Substitutions in a minibinder against a DUF4145 protein

The target is a DUF4145 domain-containing protein from Gammaproteobacteria.

Target sequence: MDIEKQLDIELKVWEEAISKASDSIYGILISHLYLEYLLDRYLKVKLPKDAGLLGGSGLSFNNKLMLVKSFGEIDDQLADSLLKLNEIRNDCAHIFRHQISKMAVEKYGRTLGKNYKSIIQSSPDTGAHGIAPITWVVCGKMLRLVLTTEGYK

Starting binder sequence: DDERWLRRFRDLARRGDSEALIEAIEEYVRENGARGLLDPLLEIVEQIERDGDLETALHILFILRASVSPDDPAAGRLVDRIPEVAERILEAS

Predicted complex (target, then binder):
């Protein structure tokens, strides 16, 4: 099972999901659903079969993330990235015509450490504050964690 | 056995038990792949969309899309459906 080949295949699923995104809000909302799907996949592997079936009660994104963190396998930076994305998504869902501030994007990007520096260097000035390049790295990292947990090598 | 799985999916969809439905579909696909029940699963997705549960519909499409090779002719059907449901989520919000 080749993790790099599968990662490339499945990251395209996210790209397809946001392919018609006309603005950052659309991209955020759909990316949040994709990342929640990945959290669910991780938990499906780690939890006993019946524990993941909590009577259809549905855990929030944040509750799923906290549960994933409890296993100690997720990198702290990635966990912070997911938390920041969840905050941005919640703001977009609750505020009519919400505009995502440059500061919010900066805080989100900085959770990636060195990867954010690379994003800034490849997209000088205006490109560095774009949500899509940051989210691409977040999705890739989360997908890699999931595939590793599922036994890809 | 596919018939038993399909009856379970339809029962869960009818009850509106979205979390249980997602878990059942994921279990089936993990054990069998999506190909054996792809057409009836897509019919269930369409019904869930008509019922207004667009997030569940999209989640199921993610499961199905991830289980199908890019070279599989069925991949094209899923590639078209995913952005359609995603757009409807935005229209509903």
């Amino acid at each position: 099972m080749d993790i790099e080949k599968q990662l490339d295949i499945e990251l395209k699923v996210w790209e397809e999901a946001i392919s018609k995104a006309s603005d950052s809000i659309y991209g955020i909302l759909i990316s949040h659903l994709y990342l929640e799907y990945l959290l669910d996949r991780y938990l499906k592997v780690k939890l006993p079969k019946d524990a993941g079936l909590l009577g259809g009660s549905g855990l929030s994104f944040n509750n799923k993330l906290m549960l994933v963190k409890s296993f100690g396998e997720i990198d702290d930076q990635l966990a912070d990235s997911l938390l920041k994305l969840n905050e941005i998504r919640n703001d977009c869902a609750h505020i009519f015509r919400h505009q995502i501030s440059k500061m919010a994007v900066e805080k989100y990007g900085r959770t990636l450490g060195k990867n954010y520096k690379s994003i800034i260097q490849s997209s000088p000035d205006t490109g560095a504050h774009g949500i899509a390049p940051i989210t691409w790295v977040v999705c890739g990292k989360m997908l890699r964690l999931v595939l590793t947990t599922e036994g890809y090598k | 056995d596919d018939e038993r799985w399909l009856r379970r999916f339809r029962d869960l969809a009818r009850r509106g038990d979205s979390e249980a439905l997602i878990e059942a579909i994921e279990e089936y696909v993990r054990e069998n792949g999506a190909r054996g029940l792809l057409d009836p699963l897509l019919e269930i997705v369409e019904q869930i969309e008509r019922d207004g549960d667009l997030e569940t519909a999209l989640h199921i499409l993610f499961i199905l899309r991830a289980s199908v090779s890019p070279d599989d002719p069925a991949a094209g059907r899923l590639v078209d459906r995913i952005p359609e449901v995603a757009e409807r989520i935005l229209e509903a919000s």

All structures and changes in binding described here are computer predictions, with no laboratory measurement behind them.

The first trial changes the binder's phenylalanine 62 to isoleucine and arginine 65 to lysine, both in helix 4. Predicted binding is greatly reduced. In the starting design, Phe62 lies against the target's Val13, Ala17, Tyr34 and Tyr37, while Arg65 touches Val13 and forms a salt bridge with Glu16. The variant cannot be placed reliably on the target. Lysine keeps the charge, so the missing aromatic ring is a natural suspect, but either substitution could be responsible.

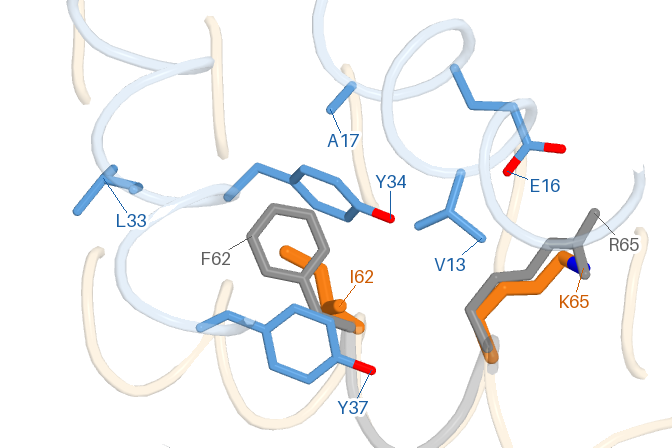
Phenylalanine 62 to isoleucine and arginine 65 to lysine, overlaid on the earlier pose near Val13, Glu16, Tyr34 and Tyr37, with old side chains gray, new ones orange and target residues blue. Dashes in these pictures mark polar contacts in a single prediction; the description keeps to bonds found in a majority of the models.

Trial 2 returns to the starting design and changes phenylalanine 62 to leucine and isoleucine 63 to valine. The modelled interface deteriorates sharply, leaving no dependable pose. Both original residues rest on the target's Tyr37. Their replacements are hydrophobic but smaller, and may cover that ring less well.

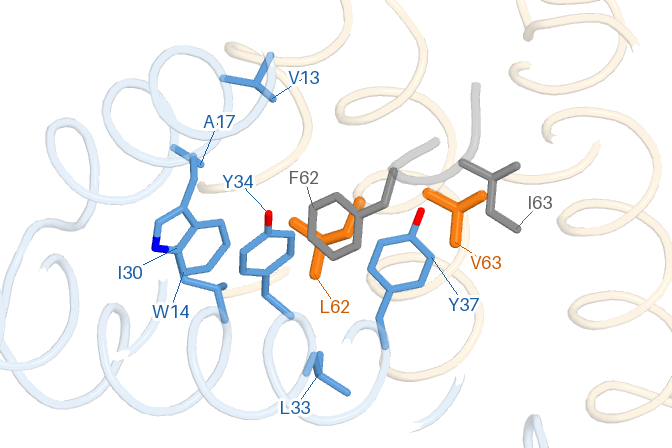
Phenylalanine 62 to leucine and isoleucine 63 to valine, with the target's Val13, Tyr34 and Tyr37.

In trial 3, glutamate 19 to aspartate in helix 2 comes with glutamate 87 to valine in helix 5. Predicted binding is reduced. Glu19 originally touches the target's Gly56, and Glu87 lies along its Lys20. Shortening one acid and removing the other's charge could weaken these contacts, though the new pose is too uncertain to tell.

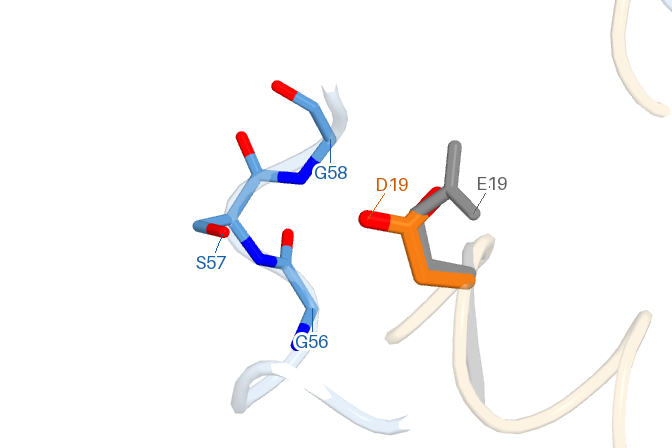
Glutamate 19 to aspartate, overlaid on the earlier pose beside the target's Gly56, Ser57 and Gly58.

Trial 4 pairs glutamate 23 to methionine in helix 2 with alanine 66 to glutamate in helix 4, and predicted binding falls steeply. Glu23 only grazes the target's Lys44, while Ala66 sits at the edge of contact with Gln6, Glu10, Tyr37 and Arg41. No clear pose emerges. Losing an acid near a lysine might hurt, as might putting a larger side chain at position 66.

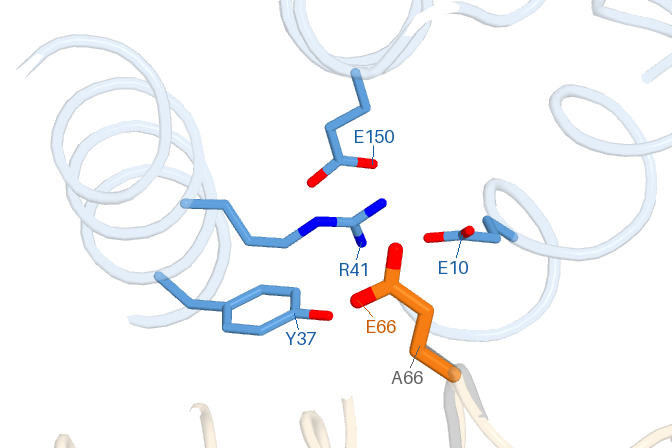
Alanine 66 to glutamate, overlaid on the earlier pose near the target's Glu10, Tyr37 and Arg41.

Glutamate 55 to glycine and phenylalanine 62 to glutamate make up trial 5. The modelled interface deteriorates severely, and the binder's placement becomes uncertain. Glycine removes the side chain that touches the target's Leu33 and may loosen helix 4. Glutamate at 62 brings a charge to a largely hydrophobic patch, where burial would probably be costly.

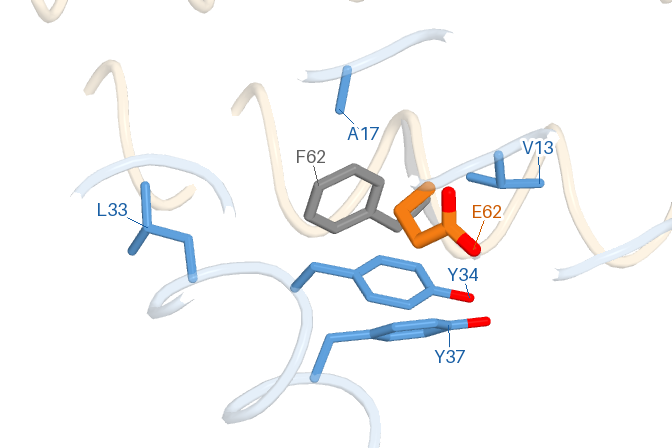
Phenylalanine 62 to glutamate, overlaid on the earlier pose among the target's Val13, Ala17, Tyr34 and Tyr37.

Trial 6 combines arginine 30 to leucine in helix 2 with alanine 66 to histidine. Predicted binding is much reduced. Arg30 only brushes the target's Lys44 and Val45, and Ala66 is also marginal, so the old contacts explain little. Histidine may crowd the surface near the target's Tyr37, but there is no trustworthy pose to confirm it.

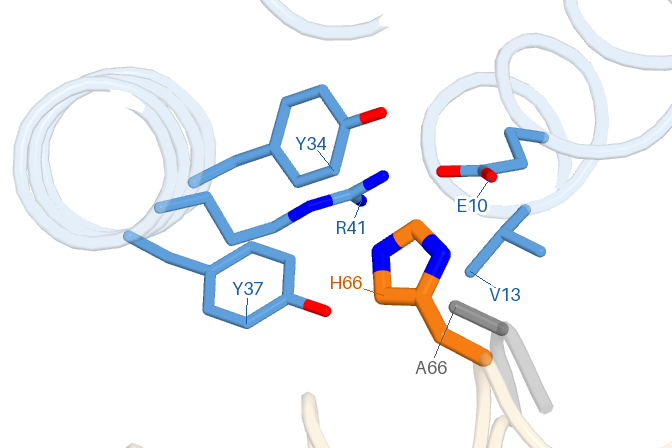
Alanine 66 to histidine, with the target's Glu10, Tyr37 and Arg41.

With glutamate 27 to lysine and arginine 30 to lysine in trial 7, the modelled interface deteriorates. Glu27, in helix 2, originally forms a salt bridge with the target's Lys49. Reversing its charge would turn attraction into repulsion, which seems a likelier cause than the mild exchange at 30, although the variant's pose is unresolved.

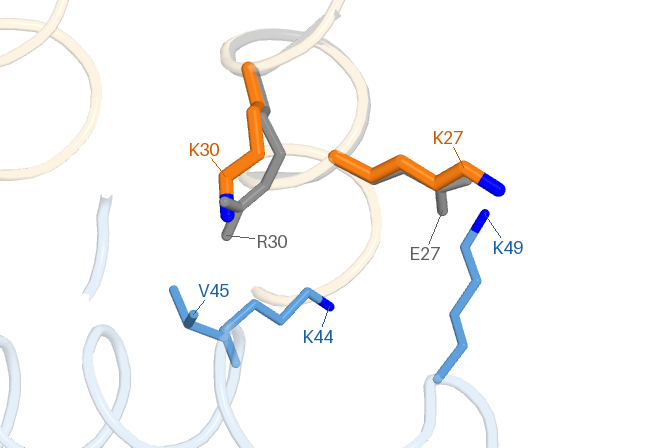
Arginine 30 to lysine and glutamate 27 to lysine, overlaid on the earlier pose near the target's Lys44, Val45 and Lys49.

Trial 8 changes phenylalanine 9 to methionine in helix 1, and predicted binding is essentially unchanged. Neither side chain makes lasting contact with the target. A backbone hydrogen bond appears between the binder's Ala66 and the target's Gln6, without evident benefit. The starting sequence remains the best design so far.

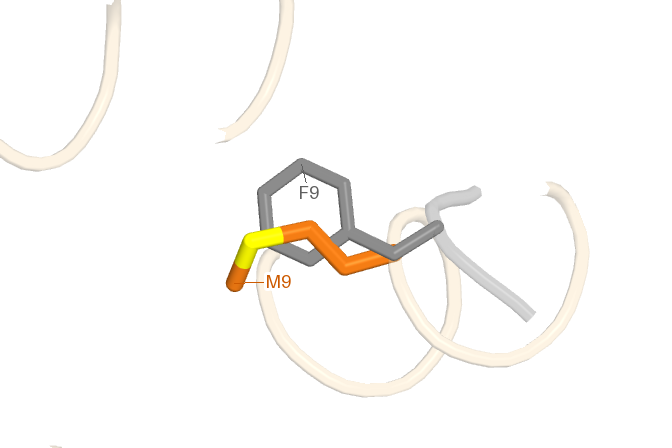
Phenylalanine 9 to methionine, with no target residue close enough to be drawn.

Trial 9 changes only phenylalanine 62 to tryptophan. Predicted binding drops heavily, and the binder has no settled position. Here the loss belongs to one substitution, so being aromatic is not enough. The space bounded by the target's Val13, Ala17, Tyr34 and Tyr37 seems to suit phenylalanine's particular size and shape.

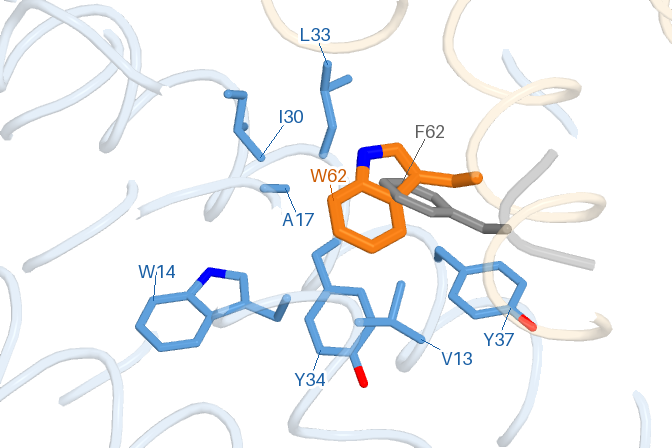
Phenylalanine 62 to tryptophan, with the target's Val13, Ala17, Tyr34 and Tyr37.

Trial 10 brings aspartate 39 to glutamate in helix 3 and proline 83 to glutamine in helix 5. Predicted binding is improved, and both substitutions are carried forward. Position 39 makes no consistent target contact before or after. Gln83 keeps proline's contact with the target's Lys20 and adds a hydrogen bond to the backbone of Ala17, which proline cannot donate.

The pose also shifts. The binder's Glu23 and Asp80 gain salt bridges with the target's Lys49 and Lys20 respectively, and Leu58 meets the target's Leu33. Meanwhile, the binder's Glu55 leaves Leu33, Phe62 leaves Ala17 and Pro70 leaves Ile9. Gln83 is the more plausible driver, but it is not tested alone.

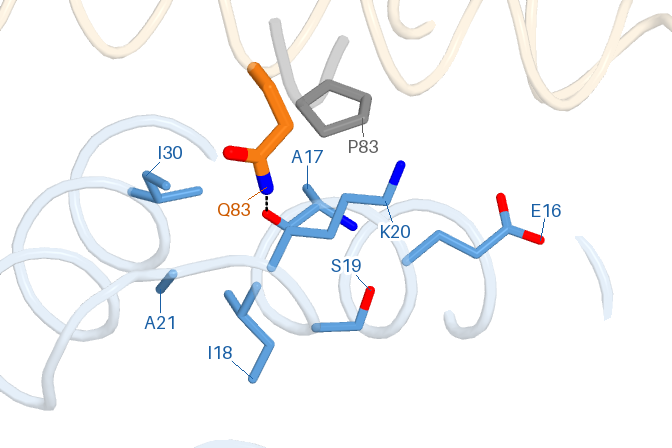
Proline 83 to glutamine, with the target's Glu16, Ala17 and Lys20.

Building on that design, trial 11 changes glutamate 23 to aspartate and serine 93 to glutamine. The modelled interface improves, making this the best design so far. Where Glu23 pairs with the target's Lys49, the shorter Asp23 pairs with both Lys44 and Lys49. At the binder's C-terminus, Ser93 hardly reaches the target's Arg89, whereas the longer Gln93 forms a hydrogen bond with it. Either gain, or both, could matter.

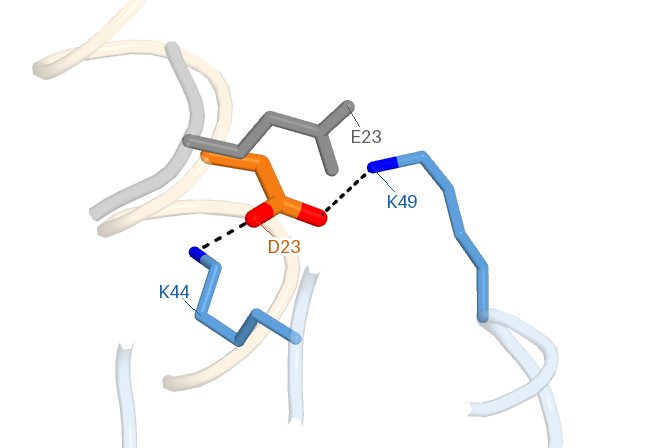
Glutamate 23 to aspartate, with the target's Lys44 and Lys49.

Trial 12 changes glutamate 19 to glutamine and alanine 66 to aspartate. Predicted binding is greatly reduced, with no reliable pose. Glu19 now sits loosely near the target's Lys44 and Lys49, so neutralizing it may cost some attraction. Ala66 rests on the target's Glu10, where aspartate would add both bulk and a like charge.

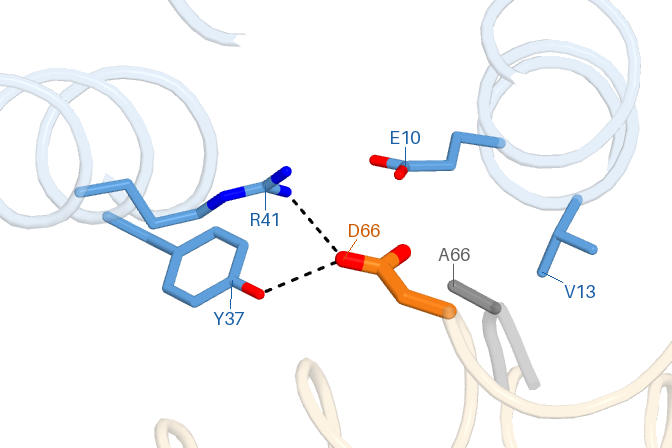
Alanine 66 to aspartate, with the target's Glu10, Val13, Tyr37 and Arg41.

In trial 13, arginine 30 to lysine accompanies phenylalanine 62 to methionine. The modelled interface deteriorates so much that the pose is in doubt. Arg30 has no persistent target contact by now, whereas Phe62 lies against the target's Tyr34 and Tyr37. Suspicion falls on methionine, whose flexible chain may be a poor stand-in for a flat ring.

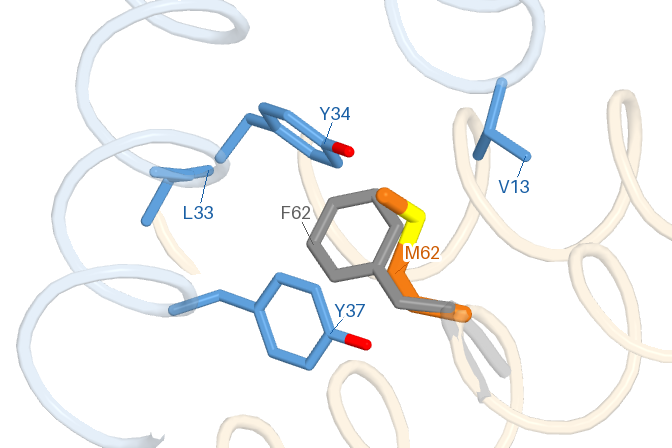
Phenylalanine 62 to methionine, overlaid on the earlier pose near the target's Val13, Tyr34 and Tyr37.

Trial 14 changes aspartate 23 to glutamine and glutamine 93 to aspartate. Predicted binding is far weaker. Neutral Gln23 gives up the salt bridges with the target's Lys44 and Lys49 and only skims Lys44. Asp93 turns the hydrogen bond with the target's Arg89 into a salt bridge, yet this does not rescue the design. The acid at 23 appears to be worth more than one at the terminus.

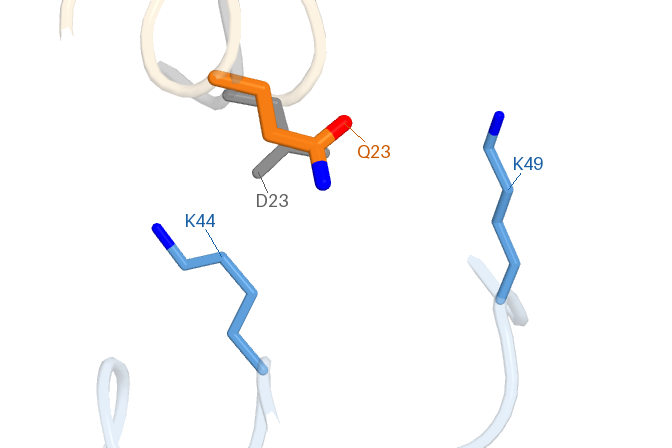
Aspartate 23 to glutamine, with the target's Lys44 and Lys49.

Trial 15 makes one substitution, glutamate 55 to lysine. Predicted binding is improved, and Lys55 joins the best design so far. Glu55 has no regular target contact in the shifted pose, while Lys55 forms a salt bridge with the target's Glu36. The gain probably comes from offering that acid an opposite charge.

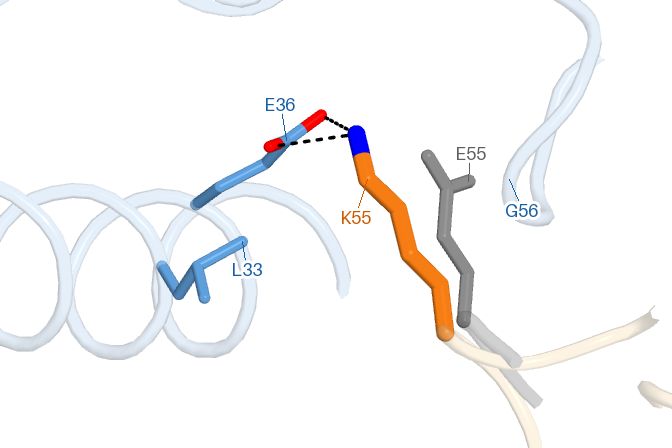
Glutamate 55 to lysine, with the target's Leu33, Glu36 and Gly56.

Phenylalanine 62 to valine is the sole substitution in trial 16, and the modelled interface deteriorates drastically. No credible pose remains. Valine is probably too short to span the target's Val13, Tyr34 and Tyr37 as phenylalanine does. Together with the tryptophan result, this points to a site that is particular about shape.

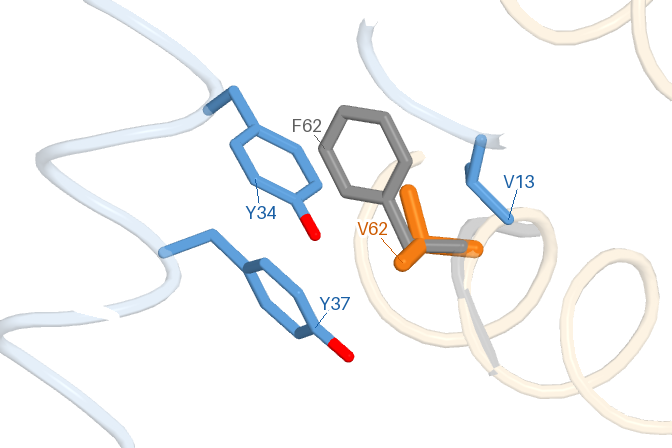
Phenylalanine 62 to valine, overlaid on the earlier pose near the target's Val13, Tyr34 and Tyr37.

Trial 17 changes histidine 59 to lysine and alanine 66 to arginine, both in helix 4. Predicted binding is strongly reduced. His59 rests on the target's Tyr37 and Asp40. Lys59 forms a salt bridge with Asp40 but loses Tyr37 and comes close to the target's Lys64. Arg66, replacing an alanine that scarcely makes contact, pairs with the target's Glu10 and hydrogen bonds to Tyr37, but also approaches Arg41. Elsewhere, the binder's Lys55 gains contact with Leu33 and Ile63 with Tyr37, while Leu90 loses Leu33. Repulsion between like charges and altered packing may outweigh the new bonds.

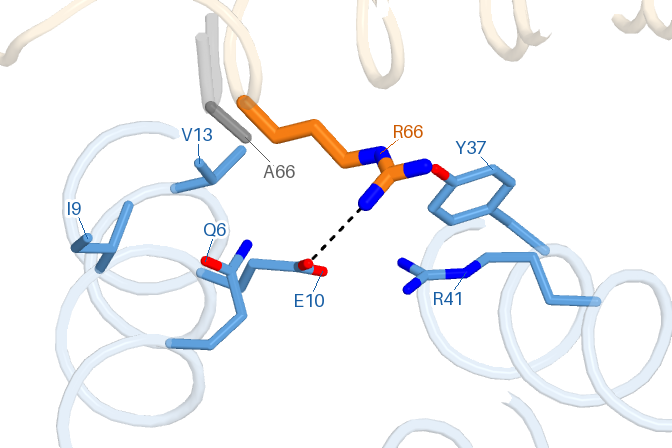
Alanine 66 to arginine, with the target's Glu10, Tyr37 and Arg41.

The best design overall comes from trial 15 and carries Asp23, Glu39, Lys55, Gln83 and Gln93. Its predicted binding is greatly improved over the start, and its interface is modelled with confidence.

Final binder sequence: DDERWLRRFRDLARRGDSEALIDAIEEYVRENGARGLLEPLLEIVEQIERDGDLKTALHILFILRASVSPDDPAAGRLVDRIQEVAERILEAQ

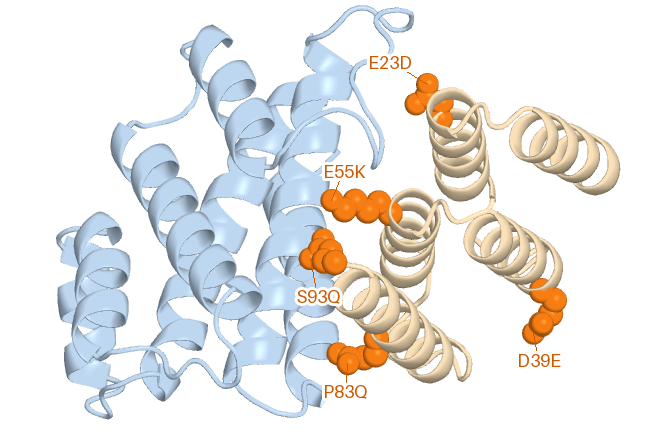
The final complex, with the target pale blue, the binder pale orange and the side chains that differ from the start as orange spheres.

For this target, the predictions favor a closely fitted hydrophobic center. The binder's Phe62 covers the target's Val13, Tyr34 and Tyr37, with His59 alongside on Tyr37 and Asp40. The binder's Leu58, Ile89 and Leu90 meet the target's Leu33, and Leu90 extends to Tyr26 and Leu29.

Around that center, the predictions favor complementary polar groups. The binder's acidic Asp23 faces the target's Lys44 and Lys49, Glu26 also pairs with Lys44, and Asp80 pairs with Lys20. The binder's basic Lys55 and Arg65 match the target's Glu36 and Glu16. Glutamines at 83 and 93 supply hydrogen bonds to the target's Ala17 backbone and Arg89.

The predictions argue most clearly against replacing Phe62, since every variant that does so fares far worse. They also discourage removing negative charge from helix 2 or enlarging Ala66, although those substitutions always come paired with others. A new salt bridge looks most promising where it preserves the existing packing and keeps clear of like charges on the target.